Nanobody substitutions against the penicillinase repressor

A tyrosine on a helix of the bacterial penicillinase repressor marks the site studied here. It shares that site with alanines, an isoleucine and several positively charged arginines and lysines.

Target sequence: MPKRLDRQLTDLELELMQLVWRLGECTIRDVYEALPQGRDLAYTTVATMIKILEQKGAVTCQKKDRAITVKPRIERSQYESASLRHLNERVFQGDATTMVTRLLDESELTVEELKSLRKLLDERLRS

Starting nanobody (VHH): QVQLQESGGGLVEAGGSLRLSCLGSGLIKDFIDMGWFRQAPGKEREFVASILTVDGSTNYADSVKGRFTISRDNAKNTVYLQMSSLKPEDTAVYYCAGEYFFGDYVWGQGTQVTVSS

Predicted structure:
Amino acid sequence: MPKRLDRQLTDLELELMQLVWRLGECTIRDVYEALPQGRDLAYTTVATMIKILEQKGAVTCQKKDRAITVKPRIERSQYESASLRHLNERVFQGDATTMVTRLLDESELTVEELKSLRKLLDERLRS
Amino acid sequence: QVQLQESGGGLVEAGGSLRLSCLGSGLIKDFIDMGWFRQAPGKEREFVASILTVDGSTNYADSVKGRFTISRDNAKNTVYLQMSSLKPEDTAVYYCAGEYFFGDYVWGQGTQVTVSS
């Protein structure tokens, strides 16, 4: 039985993971080259962070043709769902209604976005 | 929240086949990994097979390689374990499990598989 691991990504790890999700299958060099202009990170730092992402199970790395190929091991939505589950349990103590209420209070939603959310709620109530 | 329910277990003669199903009450695509474990009487629960959600890659315990196949049907929200060439030592309660990225597991209730000689 696998033990629970600390797989939360730091801000820097998530920044790089966002690049990997956008690029898909890529090299460490590709991730480095995709950094925004003016981002001051060394190549070796990026390489180290990619290895940490692999250790946390977020990417798969394979040596191919003298380069290290990187691809996502998880989808963005799976990280989002895990993060929301963690937040709900640890911060909101399982009170999803409060969590959603706080999100709505902090958001500037348009009428069309509110109508879309109402439609989603109506669909769930019919099920 | 997501609940997993196994089905398809039963009594089968050695050499026979069974297909187990694991139906999720919520979206199983939110699990990074799903799989099957089994527990024989008096033994620890052991890994049988897994399937990675992102690309469908599979992993099997050595004791079942070549005989068991794990698969997923996202449209039916179901994971399957096709078991063939069954042996009496495959007799166990089989559990479906799903893993979220931060390591939390969801377990089914289990289904009994009994292989007679």
């Amino acid at each position: 039985m696998p033990k629970r691991l600390d797989r939360q990504l730091t801000d820097l790890e998530l920044e790089l993971m966002q690049l990997v999700w956008r690029l898909g299958e890529c090299t460490i060099r590709d991730v480095y080259e995709a950094l925004p202009q003016g981002r001051d990170l060394a190549y070796t730092t990026v390489a180290t962070m990619i290895k940490i992402l692999e250790q946390k199970g977020a990417v798969t790395c394979q040596k191919k043709d003298r380069a290290i190929t990187v691809k996502p091991r998880i989808e963005r939505s799976q990280y989002e769902s895990a993060s929301l589950r963690h937040l709900n349990e640890r911060v909101f103590q399982g009170d999803a209604t409060t969590m959603v209420t706080r999100l709505l209070d902090e958001s500037e939603l348009t009428v069309e976005e509110l109508k879309s959310l109402r439609k989603l709620l109506d669909e769930r109530l019919r099920s | 929240q997501v609940q997993l329910q196994e089905s398809g277990g039963g009594l089968v003669e050695a050499g026979g086949s069974l297909r187990l199903s694991c139906l999720g009450s919520g979206l199983i695509k939110d699990f990074i990994d799903m799989g099957w474990f089994r527990q024989a009487p008096g033994k620890e629960r052991e890994f049988v097979a897994s399937i990675l959600t992102v690309d469908g890659s599979t992993n099997y315990a050595d004791s079942v390689k070549g005989r068991f196949t794990i698969s997923r049907d996202n449209a039916k929200n179901t994971v399957y374990l096709q078991m063939s060439s069954l042996k009496p030592e495959d007799t166990a309660v089989y559990y479906c499990a799903g893993e979220y990225f931060f390591g939390d597991y969801v377990w089914g209730q289990g289904t009994q598989v009994t292989v007679s000689s």

All structures and effects on binding described here are computed, and none is measured. Numbering runs sequentially along each chain and follows no antibody scheme.

In the starting model, the binder's CDR3 loop sets Phe101 and Phe102 against that tyrosine, target Tyr79. CDR1 lies by target Gln78, and CDR2 by target Lys71 and Arg73. Each candidate is made from, and compared with, the best design so far, called the reference. All substitutions are in the binder.

1. Asp30Tyr+Phe101Met. Asp30 in CDR1 rests on target Ser81. Phe101 lies against target Arg7, Lys56, Gly57, Ala58, Ile74 and Tyr79, with a backbone hydrogen bond to Arg7. The pair is computed to be unfavorable and is dropped. Tyr30 only grazes target Gln78, while Met101 shifts to target Leu5, Ile74, Gln78, Tyr79 and Ala82 and loses the hydrogen bond. Leaving the target's Lys56 to Ala58 stretch may be the cost, although either substitution could contribute.

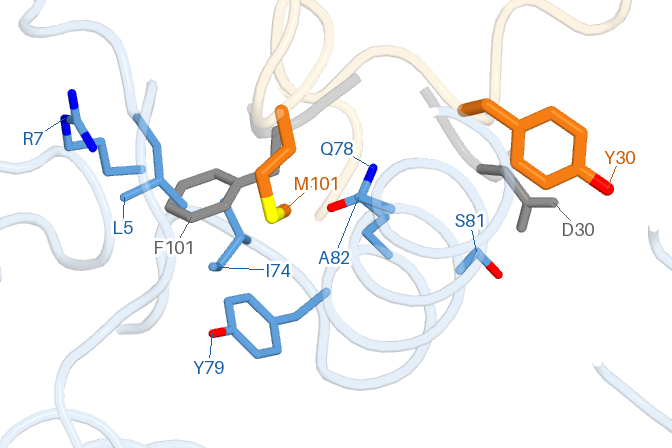
Phe101Met and Asp30Tyr, with old side chains in gray, new ones in orange, and target residues including Arg7, Ile74, Tyr79 and Ser81 in blue. In every panel, a dashed line is a polar contact in that particular model; some don't hold up in repeat predictions, and the text doesn't count them.

2. Leu52Ser+Phe101Met. The same replacement of the ring beside target Ala58 and Tyr79 now comes with a change at CDR2 Leu52, which touches target Arg73. This candidate is also computed to be unfavorable, and the reference stands. Ser52 finds no lasting contact. Met101 keeps the backbone bond to target Arg7 and touches Ala58, Ile74 and Tyr79, but misses Lys56 and Gly57. Both methionine candidates lose those two contacts, which suggests that a ring fills this space better, though neither tests methionine alone.

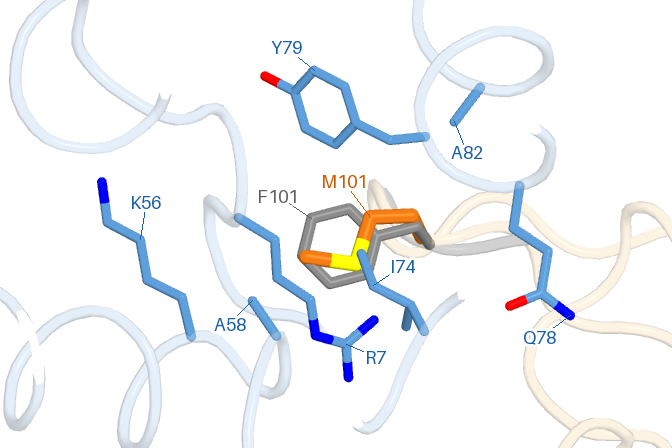
Phe101Met among target Arg7, Lys56, Ala58, Ile74 and Tyr79.

3. Ile32Ser+Val54Trp. Ile32 in CDR1 contacts target Ile74 and Gln78, and Val54 in CDR2 leans on target Arg73. Together the substitutions are computed to be unfavorable, so neither is kept. The model cannot place this binder reliably, leaving no new contacts to read. Lost nonpolar surface at position 32 and crowding at 54 are both plausible causes.

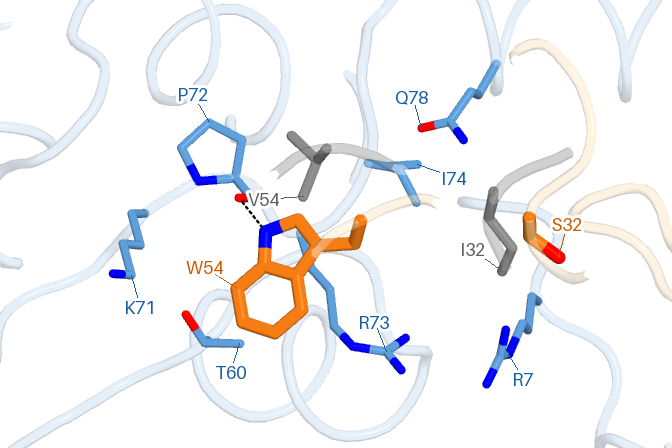
Val54Trp and Ile32Ser near target Lys71, Pro72, Arg73, Ile74 and Gln78.

4. Ile32Val. This takes one carbon from the side chain that meets target Ile74 and Gln78. The computed effect is neutral, and the reference keeps isoleucine. Val32 reaches the same two residues, so the extra carbon appears to add little in this setting.

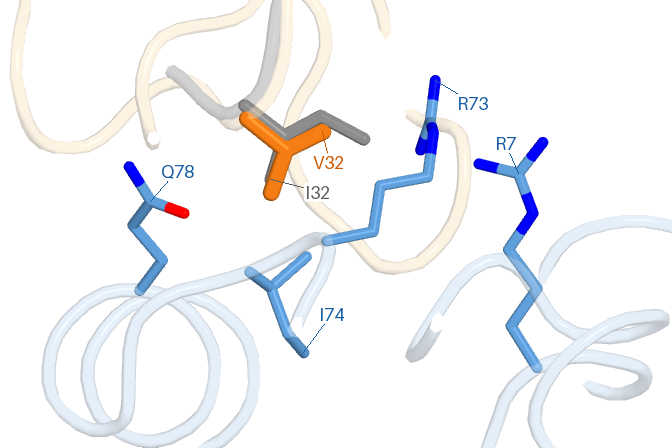
Ile32Val with target Arg7, Arg73, Ile74 and Gln78.

5. Val54Asp+Phe102Leu. Val54 touches target Arg73, while Phe102 sits among target Arg7, Gln8, Tyr79, Ala82, Ser83 and His86. The candidate is computed to be about level with the reference and is not adopted. Asp54 forms a salt bridge to target Arg73, and Leu102 keeps all of the ring's partners except Tyr79. Binder Tyr100 gains contact with target Ser81 and Ala82, but binder Ile32 and Leu52 lose their packing. Gains and losses may cancel, and position 102 seems able to do without an aromatic ring.

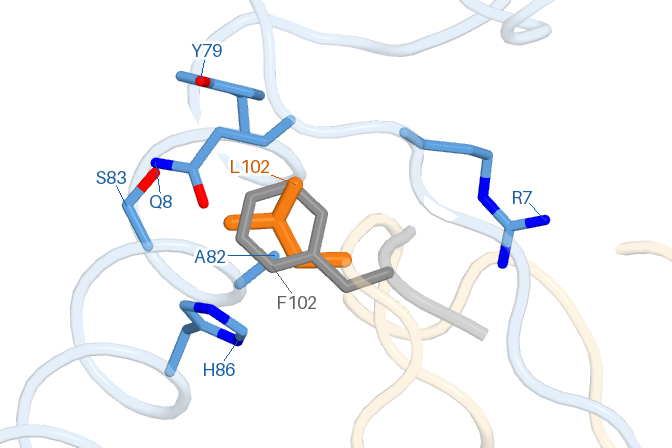
Phe102Leu amid target Arg7, Gln8, Tyr79, Ala82, Ser83 and His86.

6. Asp30Ser. The CDR1 acid resting on target Ser81 becomes a smaller, uncharged residue. Essentially no change is computed, and aspartate stays. Ser30 only brushes target Gln78 and Ser81, which suggests that the carboxylate contributes little here.

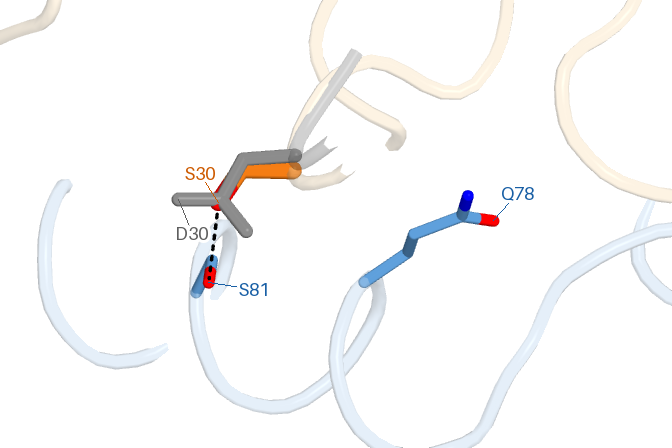
Asp30Ser beside target Gln78 and Ser81.

7. Thr53Tyr+Glu99Trp. Thr53 in CDR2 contacts target Gln78, and Glu99 in CDR3 forms a salt bridge with target Arg7. The combination is computed to be neutral, leaving the reference as it is. Tyr53 lies against target Glu75 and Gln78, and Trp99 against target Arg4. The Glu99 bridge disappears, as do binder Phe101's backbone bond to target Arg7 and binder Asp104's bridge to target Arg4. Added packing probably offsets the lost polar interactions.

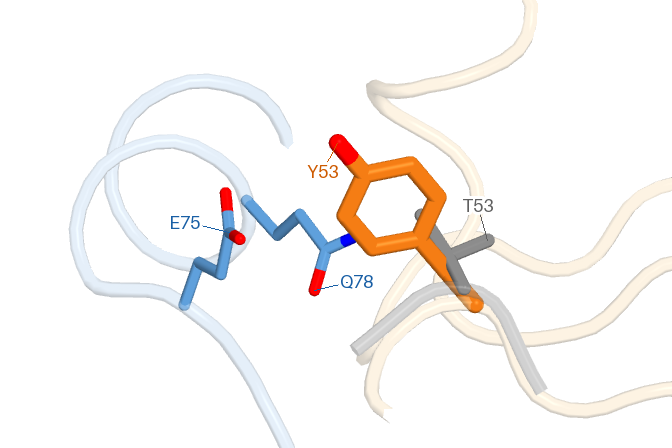
Thr53Tyr next to target Glu75 and Gln78.

8. Phe102Thr. A short, polar, branched side chain replaces the ring that reaches from target Arg7 and Gln8 to Tyr79, Ala82, Ser83 and His86. The substitution is computed to be unfavorable and is set aside. No dependable bound arrangement emerges. Since leucine is tolerated in candidate 5, threonine is likely too small or too polar for this pocket.

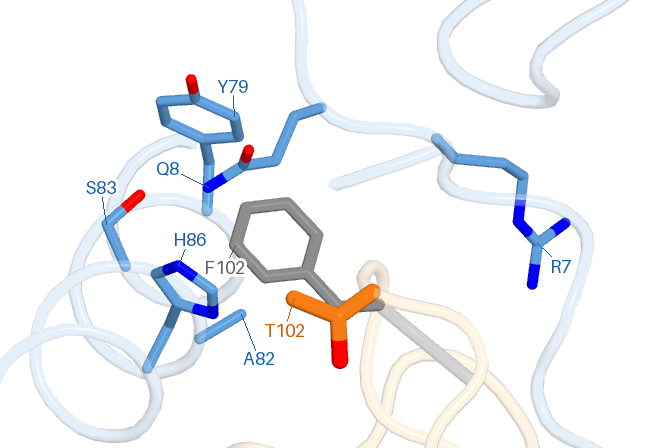
Phe102Thr with target Arg7, Gln8, Tyr79, Ala82, Ser83 and His86.

9. Phe102Met+Tyr105Asp. Phe102 occupies the pocket by target Tyr79 and Ala82, and Tyr105, further along CDR3, touches target Pro2. This pair is computed to be favorable and becomes the reference. Met102 contacts target Arg7, Gln8, Tyr79, Ala82 and Ser83 and adds a backbone hydrogen bond to Arg85. Asp105 forms a salt bridge with target Arg4. Elsewhere, binder Asp33 and Glu99 gain bridges to target Arg73, while binder Asp104 loses its bridges to target Arg4 and Arg85. A flexible nonpolar chain in the pocket and another acid near a basic surface both make chemical sense, but their shares cannot be separated.

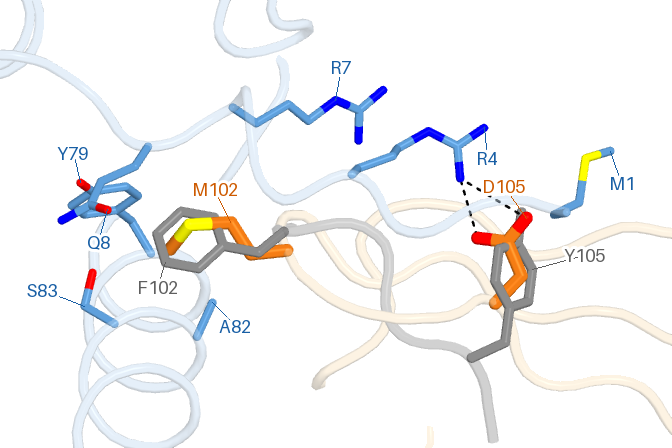
Phe102Met and Tyr105Asp with target Arg4, Arg7, Gln8, Tyr79 and Ala82.

10. Ile32Val. The substitution is repeated on the reference carrying Met102 and Asp105, where Ile32 still meets target Ile74 and Gln78. Here it is computed to be favorable, and valine is carried forward. Val32 now touches target Arg73 and Ile74. The contrast with candidate 4 suggests that the altered CDR3 seats the binder a little differently, in a way that suits the shorter side chain.

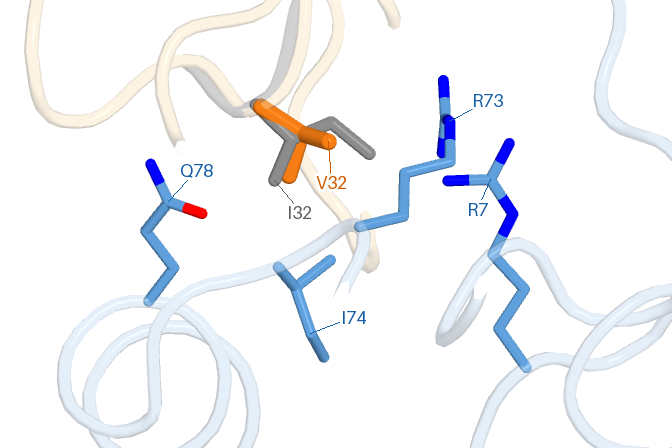
Ile32Val near target Arg7, Arg73, Ile74 and Gln78.

11. Glu99Tyr+Asp105Val. Two CDR3 acids are replaced: Glu99 bridges target Arg7 and Arg73, and Asp105, in the current model, rests on target Met1. The result is computed to be unfavorable, so both acids remain. Tyr99 lies against target Arg4, which Val105 hardly reaches, and binder Phe101 loses its backbone bond to target Arg7. Removing two negative charges beside these arginines is a likely cause. Glu99 alone need not be decisive, since candidate 7 replaces it without a net penalty.

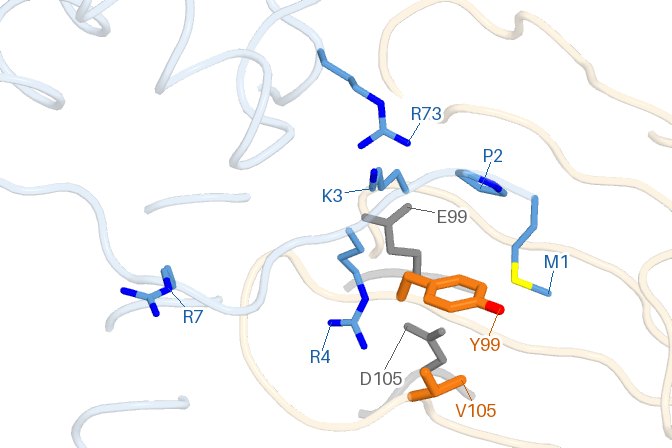
Glu99Tyr and Asp105Val with target Met1, Arg4, Arg7 and Arg73.

12. Lys29Ser+Phe31Lys. Both original CDR1 residues make backbone hydrogen bonds to target Gln78. Computed to be favorable, this candidate takes over as the reference. Ser29 skims target Glu75, Ser77 and Gln78, and Lys31 settles on target Ser81. Binder Asp30 gains a backbone hydrogen bond to target Ser77, and the binder's framework Gln1 bonds to target Arg85. Meanwhile binder Val32 leaves target Arg73 and Ile74, and binder Glu99 loses its bridge to Arg73. The benefit may come from a repositioned loop more than from either new side chain's own contacts.

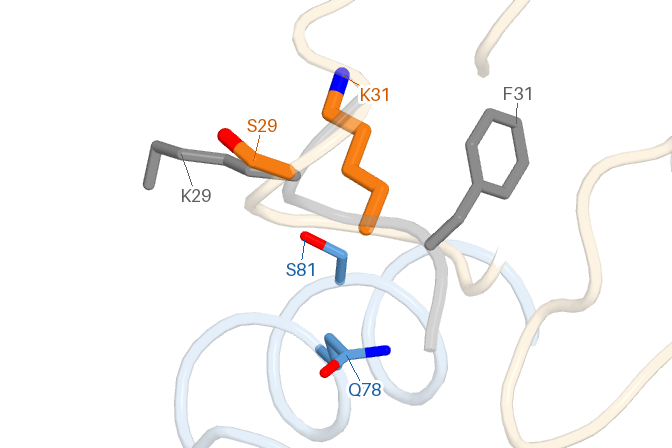
Phe31Lys and Lys29Ser by target Gln78 and Ser81, with the old binder laid onto the new pose.

13. Thr53Trp+Gly103Asp. Thr53 now contacts target Glu75 and Gln78, and Gly103 in CDR3 just reaches target Arg85. The pair is computed to be strongly unfavorable and is discarded. The complex is too uncertain for contacts to be assigned. An acid near an arginine looks attractive, but replacing glycine may strain CDR3, and the tryptophan could be enough to explain the loss.

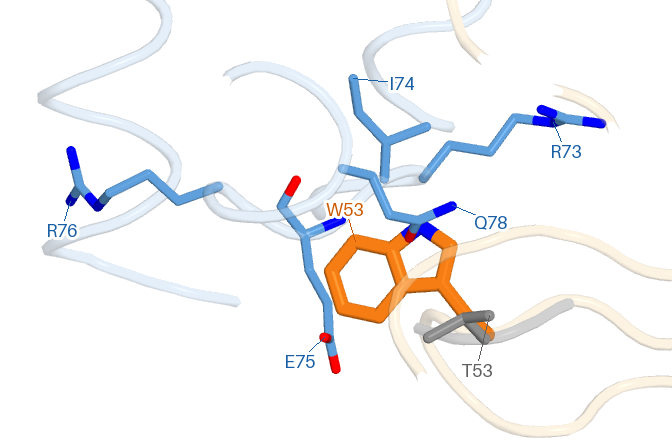
Thr53Trp near target Arg73, Glu75 and Gln78, with the variant laid onto the earlier design's pose.

14. Val32Tyr. In the reference, Val32 has only a glancing contact with target Gln78. Tyrosine is computed to be highly unfavorable, and valine is retained. No trustworthy pose is found. A lightly engaged position does not necessarily have room to spare, and the large ring may disturb CDR1 or its fit against the target.

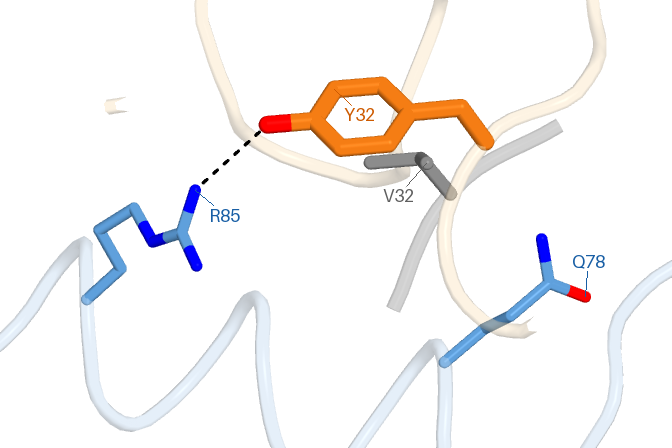
Val32Tyr with target Gln78 and Arg85.

15. Thr53Trp. The threonine against target Glu75 and Gln78 is now replaced on its own. The effect is computed to be strongly unfavorable, and the reference holds. Trp53 keeps both neighbors and even adds a hydrogen bond to target Glu75, so local contacts do not explain the result. Further away, binder Gln1 loses target Arg85 and binder Asp30 loses its backbone bond to target Ser77. The indole may push the binder out of position. Tyrosine is tolerated in candidate 7, perhaps because it is smaller or because the surrounding sequence differs.

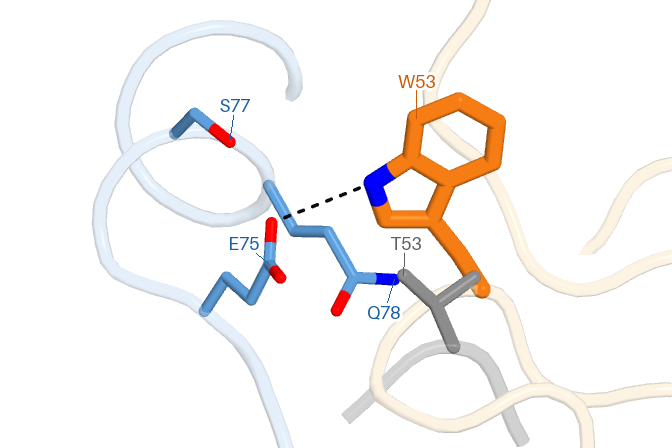
Thr53Trp beside target Glu75, Ser77 and Gln78.

The best design overall is candidate 12, which carries Lys29Ser+Phe31Lys+Ile32Val+Phe102Met+Tyr105Asp. It is computed to be far more favorable than the start, and its interface is predicted with moderate confidence.

Final sequence: QVQLQESGGGLVEAGGSLRLSCLGSGLISDKVDMGWFRQAPGKEREFVASILTVDGSTNYADSVKGRFTISRDNAKNTVYLQMSSLKPEDTAVYYCAGEYFMGDDVWGQGTQVTVSS

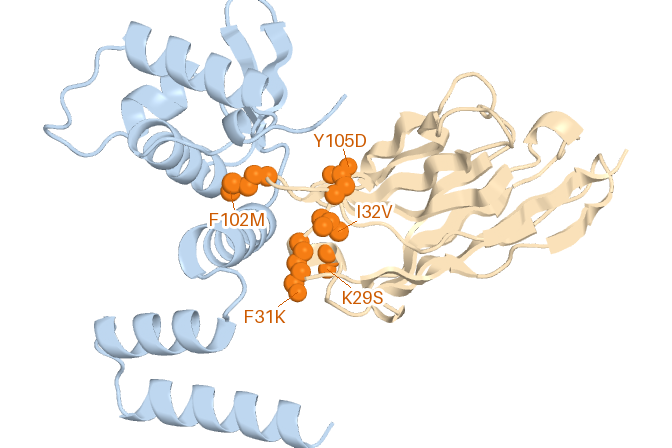
The whole final complex, with the target in pale blue, the binder in pale orange and the side chains that differ from the start as orange spheres.

The predictions favor a nonpolar CDR3 core around target Tyr79. Binder position 101 does best as phenylalanine, reaching target Leu9, Lys56 to Ala58 and Ile74 while making a backbone bond to Arg7. Binder position 102 needs a sizeable hydrophobic side chain against target Ala82, Ser83 and His86. Methionine is in the best design, and phenylalanine and leucine are also accommodated.

Around that core, the models favor acids facing the basic surface, with binder Asp55 paired to target Lys71, binder Glu99 to target Arg7, and aspartate kept at binder position 105. In CDR2, Leu52, Thr53 and Val54 cover target Pro72 to Glu75 and Gln78. CDR1 holds target Ser77, Gln78 and Ser81 largely through backbone hydrogen bonds at binder Asp30, with serine at 29, lysine at 31 and a compact valine at 32.

The predictions argue most directly against tyrosine at binder position 32, tryptophan at 53 and threonine at 102, each tested alone. Methionine at 101 and removal of the acids at 99 and 105 also look unfavorable, though that evidence comes only from paired substitutions.